Client: The target is an outer membrane beta-barrel protein from Chitinophaga terrae: MKNTTVVKFTLLLSMLTPASQLLAQQSNANVNTIRVTGYAGIMHPIVTFGNDGAKFNFNGAYTGGLVTGINLWKSQRVGFSFETVGIITTGNGTSKMSKLLLHPGLLIGLGNGFTLANRAALETSGRYGVTAVLNKVIVKKKDHSYFIALPIPARFGNNLPSTVGVGFQFGLSF

The starting minibinder is: VEVIVEVEDDDDAPDDETIATIDETKDDDGTTINVRLRSKGSTFTKLLLAPFVKIHLKLIFSFLDLLFS

Consultant: Every structure and binding outcome here is a computed prediction, not a measurement.

Client: What happens to the binder with methionine in place of both Glu24 and Ile33, leucine in place of Lys40 and isoleucine in place of Leu48?

Consultant: Predicted affinity falls sharply, and no reliable complex emerges. Of the four, only helix residue Leu48 has a firm contact beforehand, with target Phe174. Isoleucine may fit there less well, but any of the mutations could contribute.

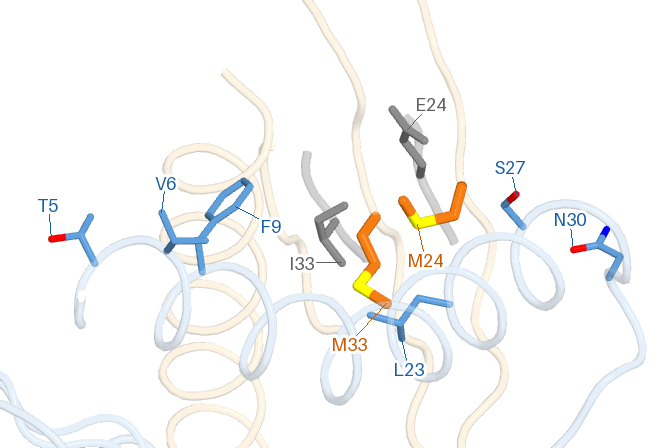
Methionine in place of Glu24 and Ile33 near target Thr5 and Val6, with old side chains gray, new ones orange and target residues blue. Here and below, any dashes link polar atoms that lie close in one sampled model; the text follows the consensus of the predictions, so the two can differ.

Client: And phenylalanine in place of Leu49, with methionine in place of Phe52?

Consultant: Again predicted affinity falls steeply, leaving the binder's placement uncertain. In the starting helix, Leu49 rests against target Val36, Thr37 and Phe174, and Phe52 against target Ala40, Thr68 and Phe174. Both replacements are hydrophobic, which suggests that shape matters here too.

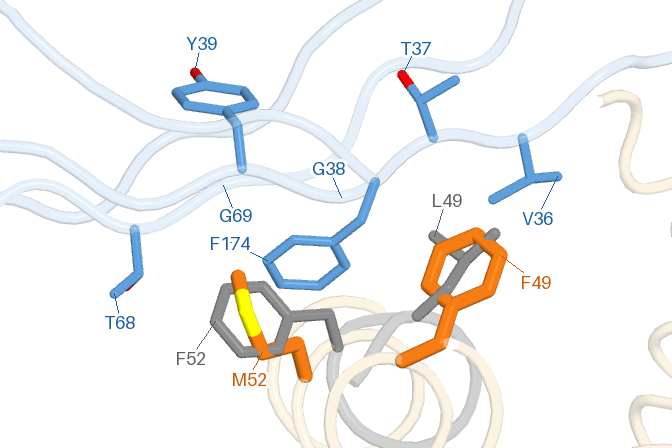
Phenylalanine in place of Leu49 and methionine in place of Phe52, near target Val36, Thr68 and Phe174.

Client: What about valine in place of Asp16, asparagine in place of Lys26 and threonine in place of Ile60?

Consultant: Predicted affinity holds about level, so the starting design stays. Binder position 16 trades a salt bridge with target Lys140 for packing against Lys142, while Thr60 still meets target Phe82. The binder shifts and its His56 gains a hydrogen bond to target Thr68's backbone, perhaps offsetting the losses.

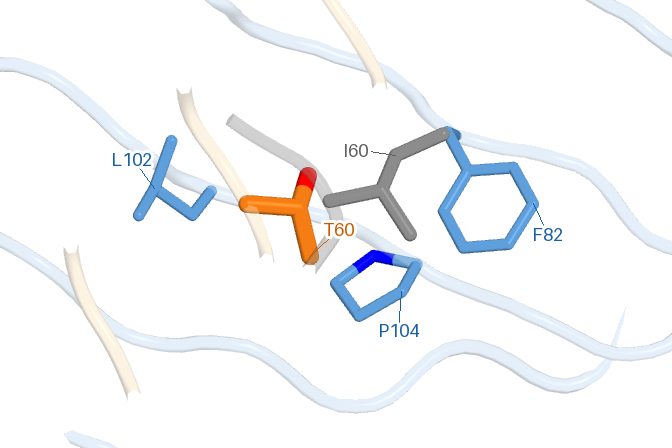
Threonine in place of Ile60, near target Phe82, Leu102 and Pro104.

Client: Threonine in place of Ser42, isoleucine in place of Leu59 and valine in place of Asp65?

Consultant: This design falls in predicted affinity. Helix position 59 moves from target Phe82 to Thr84, and the shifted binder loses its contact with target Phe80 and its salt bridge to target Lys140. Poorer coverage of those aromatic rings may be part of the cost.

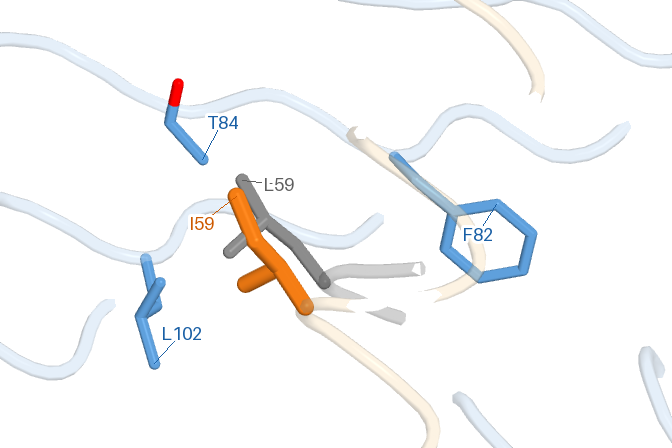
Isoleucine in place of Leu59, near target Phe82 and Thr84.

Client: How about leucine in place of Ile33, phenylalanine in place of Leu48, and glutamine in place of both Phe44 and Leu64?

Consultant: Predicted affinity falls. Early in the binder's helix, Phe44 lies against target Asp143, His144 and Phe174, whereas glutamine finds no lasting partner. Phe48 retains target Phe174 and Gln64 hydrogen-bonds to target Ser20, apparently without making up the difference.

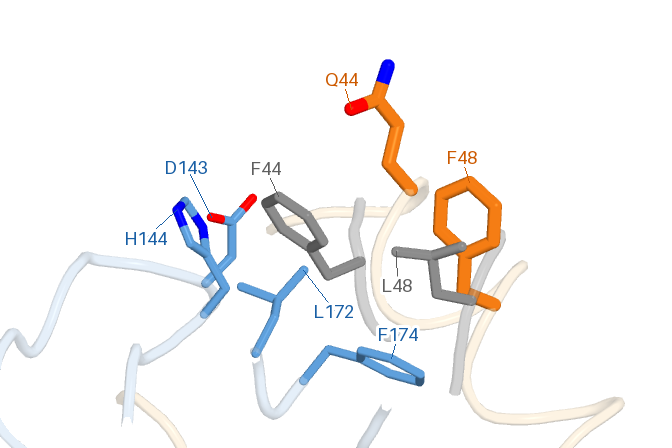
Glutamine in place of Phe44 and phenylalanine in place of Leu48, near target His144 and Phe174.

Client: Leucine in place of Lys40, valine in place of Leu49, isoleucine in place of Phe52 and threonine in place of Val53?

Consultant: There is a large fall in predicted affinity, with no dependable binding arrangement. The helix face that covered target Val36, Thr68 and Phe174 receives beta-branched residues, which tend to suit helices poorly. Smaller side chains at 49 and 52 may also leave gaps.

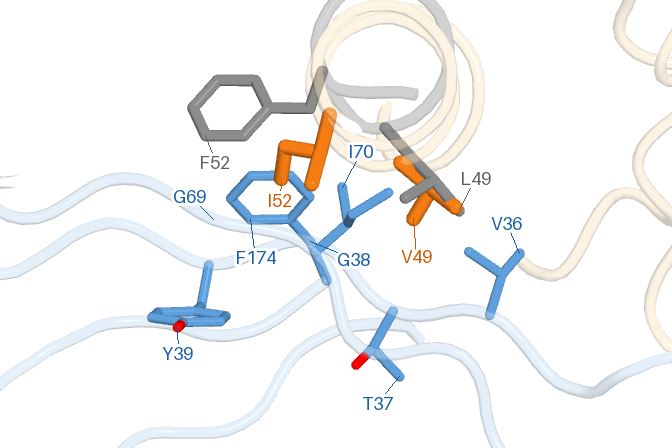
Valine in place of Leu49 and isoleucine in place of Phe52, overlaid on the earlier pose near target Val36 and Phe174.

Client: What of aspartate in place of Thr21 and lysine in place of Arg36?

Consultant: Predicted affinity rises, making this the best design so far, and both mutations carry forward. The contacts don't explain it: on the binder's strands, Asp21 only grazes target Asn32, and position 36 has no stable target partner before or after.

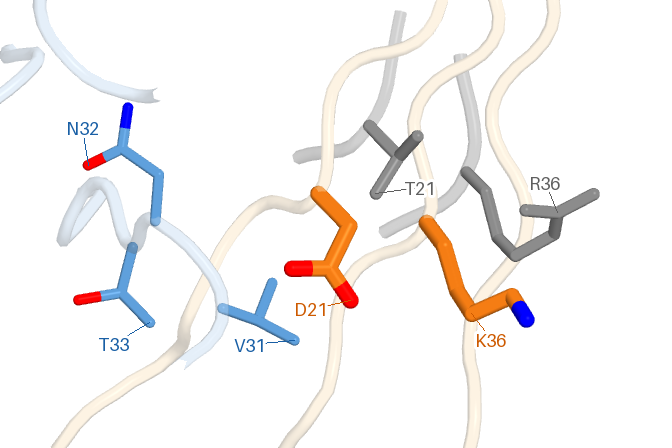
Aspartate in place of Thr21 and lysine in place of Arg36, with target Val31, Asn32 and Thr33.

Client: Valine in place of Glu17 and glutamine in place of Gly41?

Consultant: Against the new best design so far, predicted affinity falls. Loop residue 17 gains a backbone hydrogen bond with target Val36 but leaves target Arg35, whose positive charge probably suits glutamate better. Gln41 merely brushes target Lys142 and Asp143.

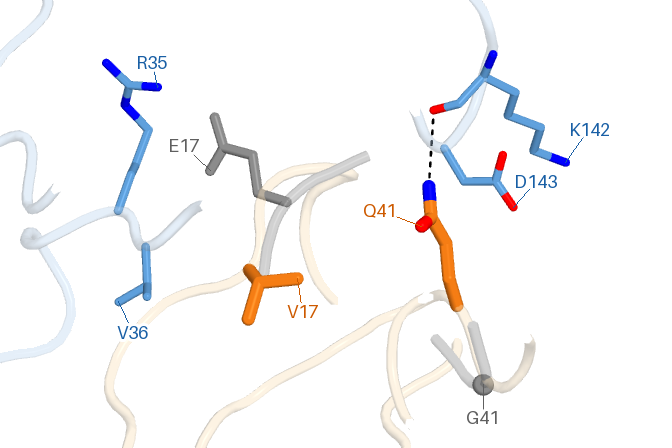
Valine in place of Glu17 and glutamine in place of Gly41, near target Arg35 and Asp143.

Client: Glutamate in place of Asp23 and proline in place of Glu24?

Consultant: Predicted affinity is essentially unchanged, and neither is kept. These strand positions have no persistent target contact in either design. The binder shifts and its helix gains packing, including against target Phe82, without an evident net benefit.

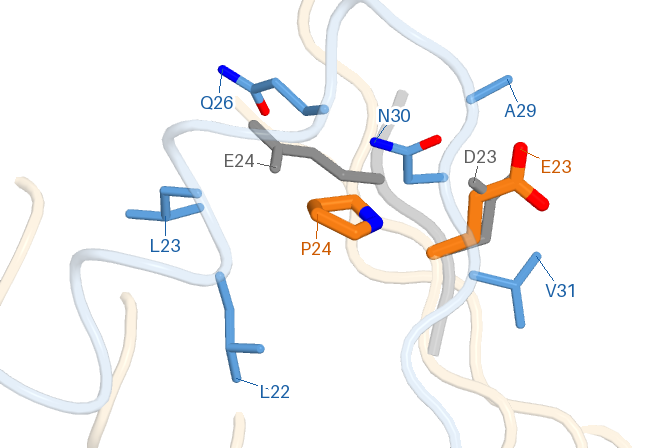
Glutamate in place of Asp23 and proline in place of Glu24, near target Asn30 and Val31.

Client: And valine in place of Phe52, with phenylalanine in place of Leu64?

Consultant: Predicted affinity falls. Val52 keeps target Phe174 but loses Ala40 and Thr68, plausibly because it is too short to span that surface. Binder Leu49 also leaves target Val36, while Phe64 picks up target Ser20.

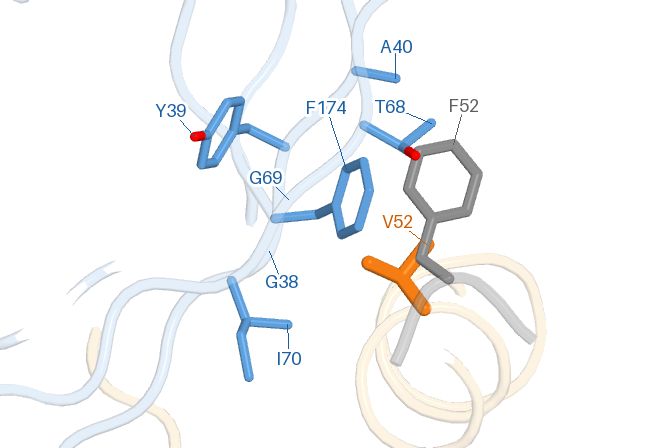
Valine in place of Phe52, near target Ala40, Thr68 and Phe174.

Client: Isoleucine in place of both Asp21 and Leu48, tyrosine in place of Phe52 and methionine in place of Leu64?

Consultant: The result is a fall in predicted affinity. Tyr52 hydrogen-bonds to the backbone of target Tyr39 and Gly69 but gives up Ala40 and Thr68, and the binder loses contacts with target Asp143 and His144. Accommodating the hydroxyl may displace the helix, though the other mutations cloud that inference.

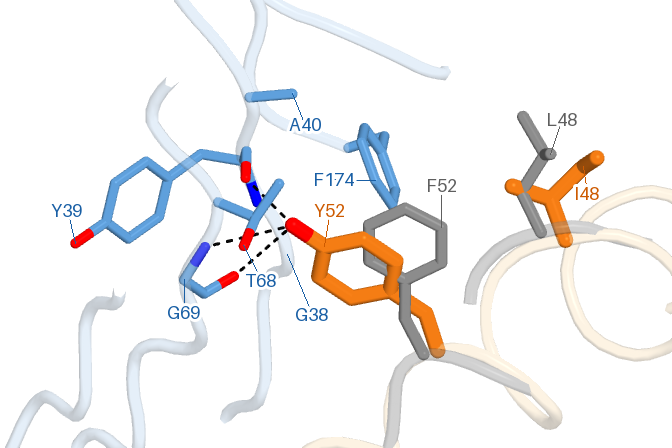
Tyrosine in place of Phe52 and isoleucine in place of Leu48, near target Tyr39, Gly69 and Phe174.

Client: What about lysine in place of Glu6, glutamate in place of Asp23 and glutamine in place of Gly41?

Consultant: Predicted affinity rises, and all three join the best design so far. Unlike glycine, Gln41 reaches a target loop, hydrogen-bonding to Lys142's backbone and resting against Asp143. Glu23 meets target Val31, Lys6 has no target partner, and binder Glu17 regains its salt bridge with target Arg35, although binder Phe44 loses its contacts. Gln41 and Glu23 each appear earlier without a gain, so context seems to matter.

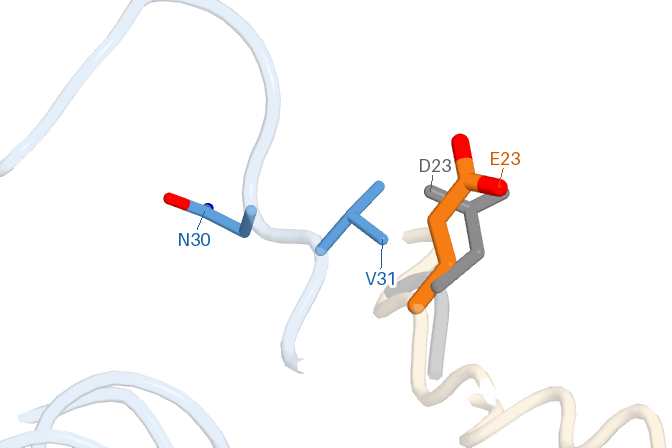
Glutamate in place of Asp23, near target Asn30 and Val31.

Client: Leucine in place of Ala13, and valine in place of both Ile33 and Ile55?

Consultant: Here predicted affinity falls. Position 33 still touches target Thr5, and the other two remain out of steady contact. The cost may be indirect, since the binder loses its salt bridge to target Arg35, and its Gln41 switches backbone partners from target Lys142 to Asp143.

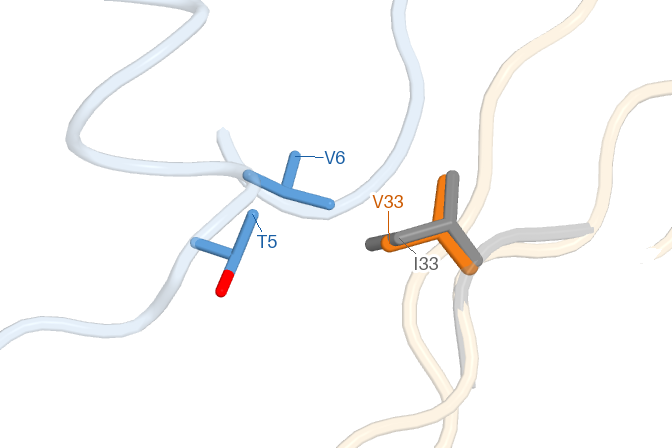
Valine in place of Ile33, near target Thr5 and Val6.

Client: Valine in place of both Thr25 and Ile33, and phenylalanine in place of both Asn34 and Pro51?

Consultant: Predicted affinity rises, and all four are kept. None of the new side chains grips the target, but the binder's helix gains contacts: Thr45 hydrogen-bonds to target Asp143, Leu49 meets target Thr37, and Phe63 meets target Leu122. Removing proline could regularize the helix, though no design isolates that mutation.

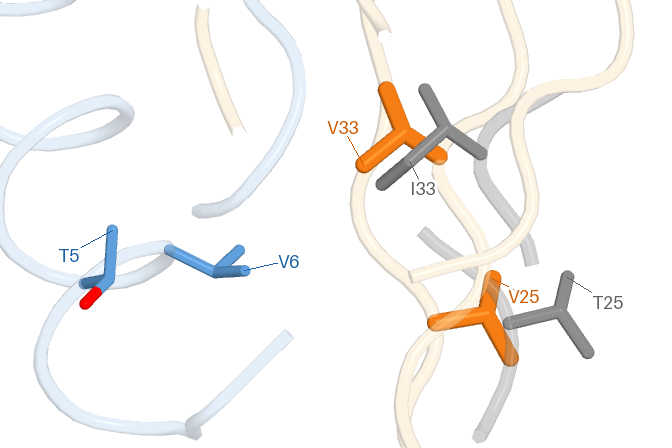
Valine in place of Thr25 and Ile33, with target Thr5 and Val6.

Client: Phenylalanine in place of Leu57 and glutamate in place of Ser62?

Consultant: Predicted affinity barely moves, so the best design so far stands. Helix position 57 exchanges target Phe9 for Ile70 and Leu72, perhaps an even hydrophobic trade. Position 62 forms no lasting contact either way.

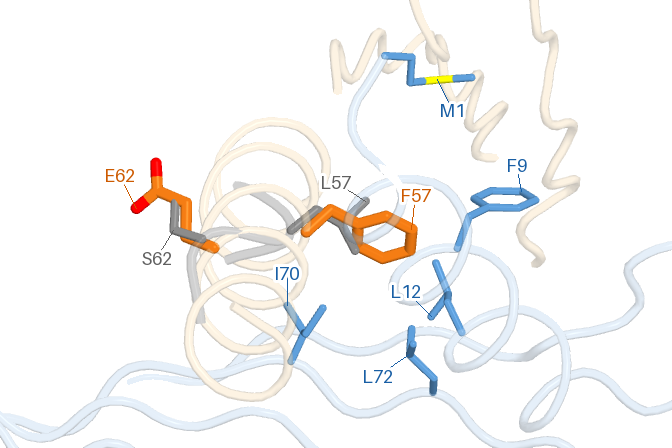
Phenylalanine in place of Leu57 and glutamate in place of Ser62, with target Phe9, Ile70 and Leu72.

Client: Which design is best overall?

Consultant: The one carrying Lys6, Asp21, Glu23, Val25, Val33, Phe34, Lys36, Gln41 and Phe51, with predicted affinity far above the start: VEVIVKVEDDDDAPDDETIADIEEVKDDDGTTVFVKLRSKQSTFTKLLLAFFVKIHLKLIFSFLDLLFS

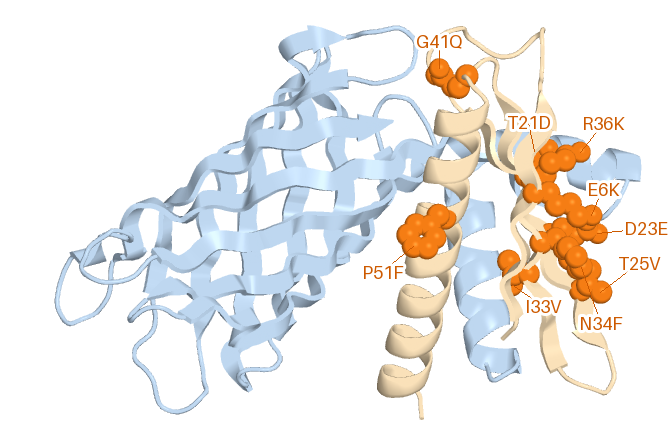
The final complex, with the target pale blue, the binder pale orange and side chains that differ from the start as orange spheres.

Client: What does this target want from a binder?

Consultant: The predictions favor a strand whose backbone, at binder positions 18, 20 and 22, pairs with target Val36, Ile34 and Asn32. Beside it they favor a largely hydrophobic helix: Leu48, Leu49 and Phe52 around target Phe174; Leu59, Ile60 and Phe63 on target Phe82; and Leu57, Phe61 and Leu64 on target Phe9. Binder His56 adds hydrogen bonds to target Thr68 and Gly69.

Elsewhere they favor polar partners: acidic residues at binder positions 16 and 17 for target Lys140 and Arg35, and hydrogen-bonding side chains at 41, 42 and 45 for target Lys142 and Asp143.

Above all, they argue against reshaping binder positions 48, 49 and 52. Every design that alters one falls in predicted affinity, although each carries more than one mutation.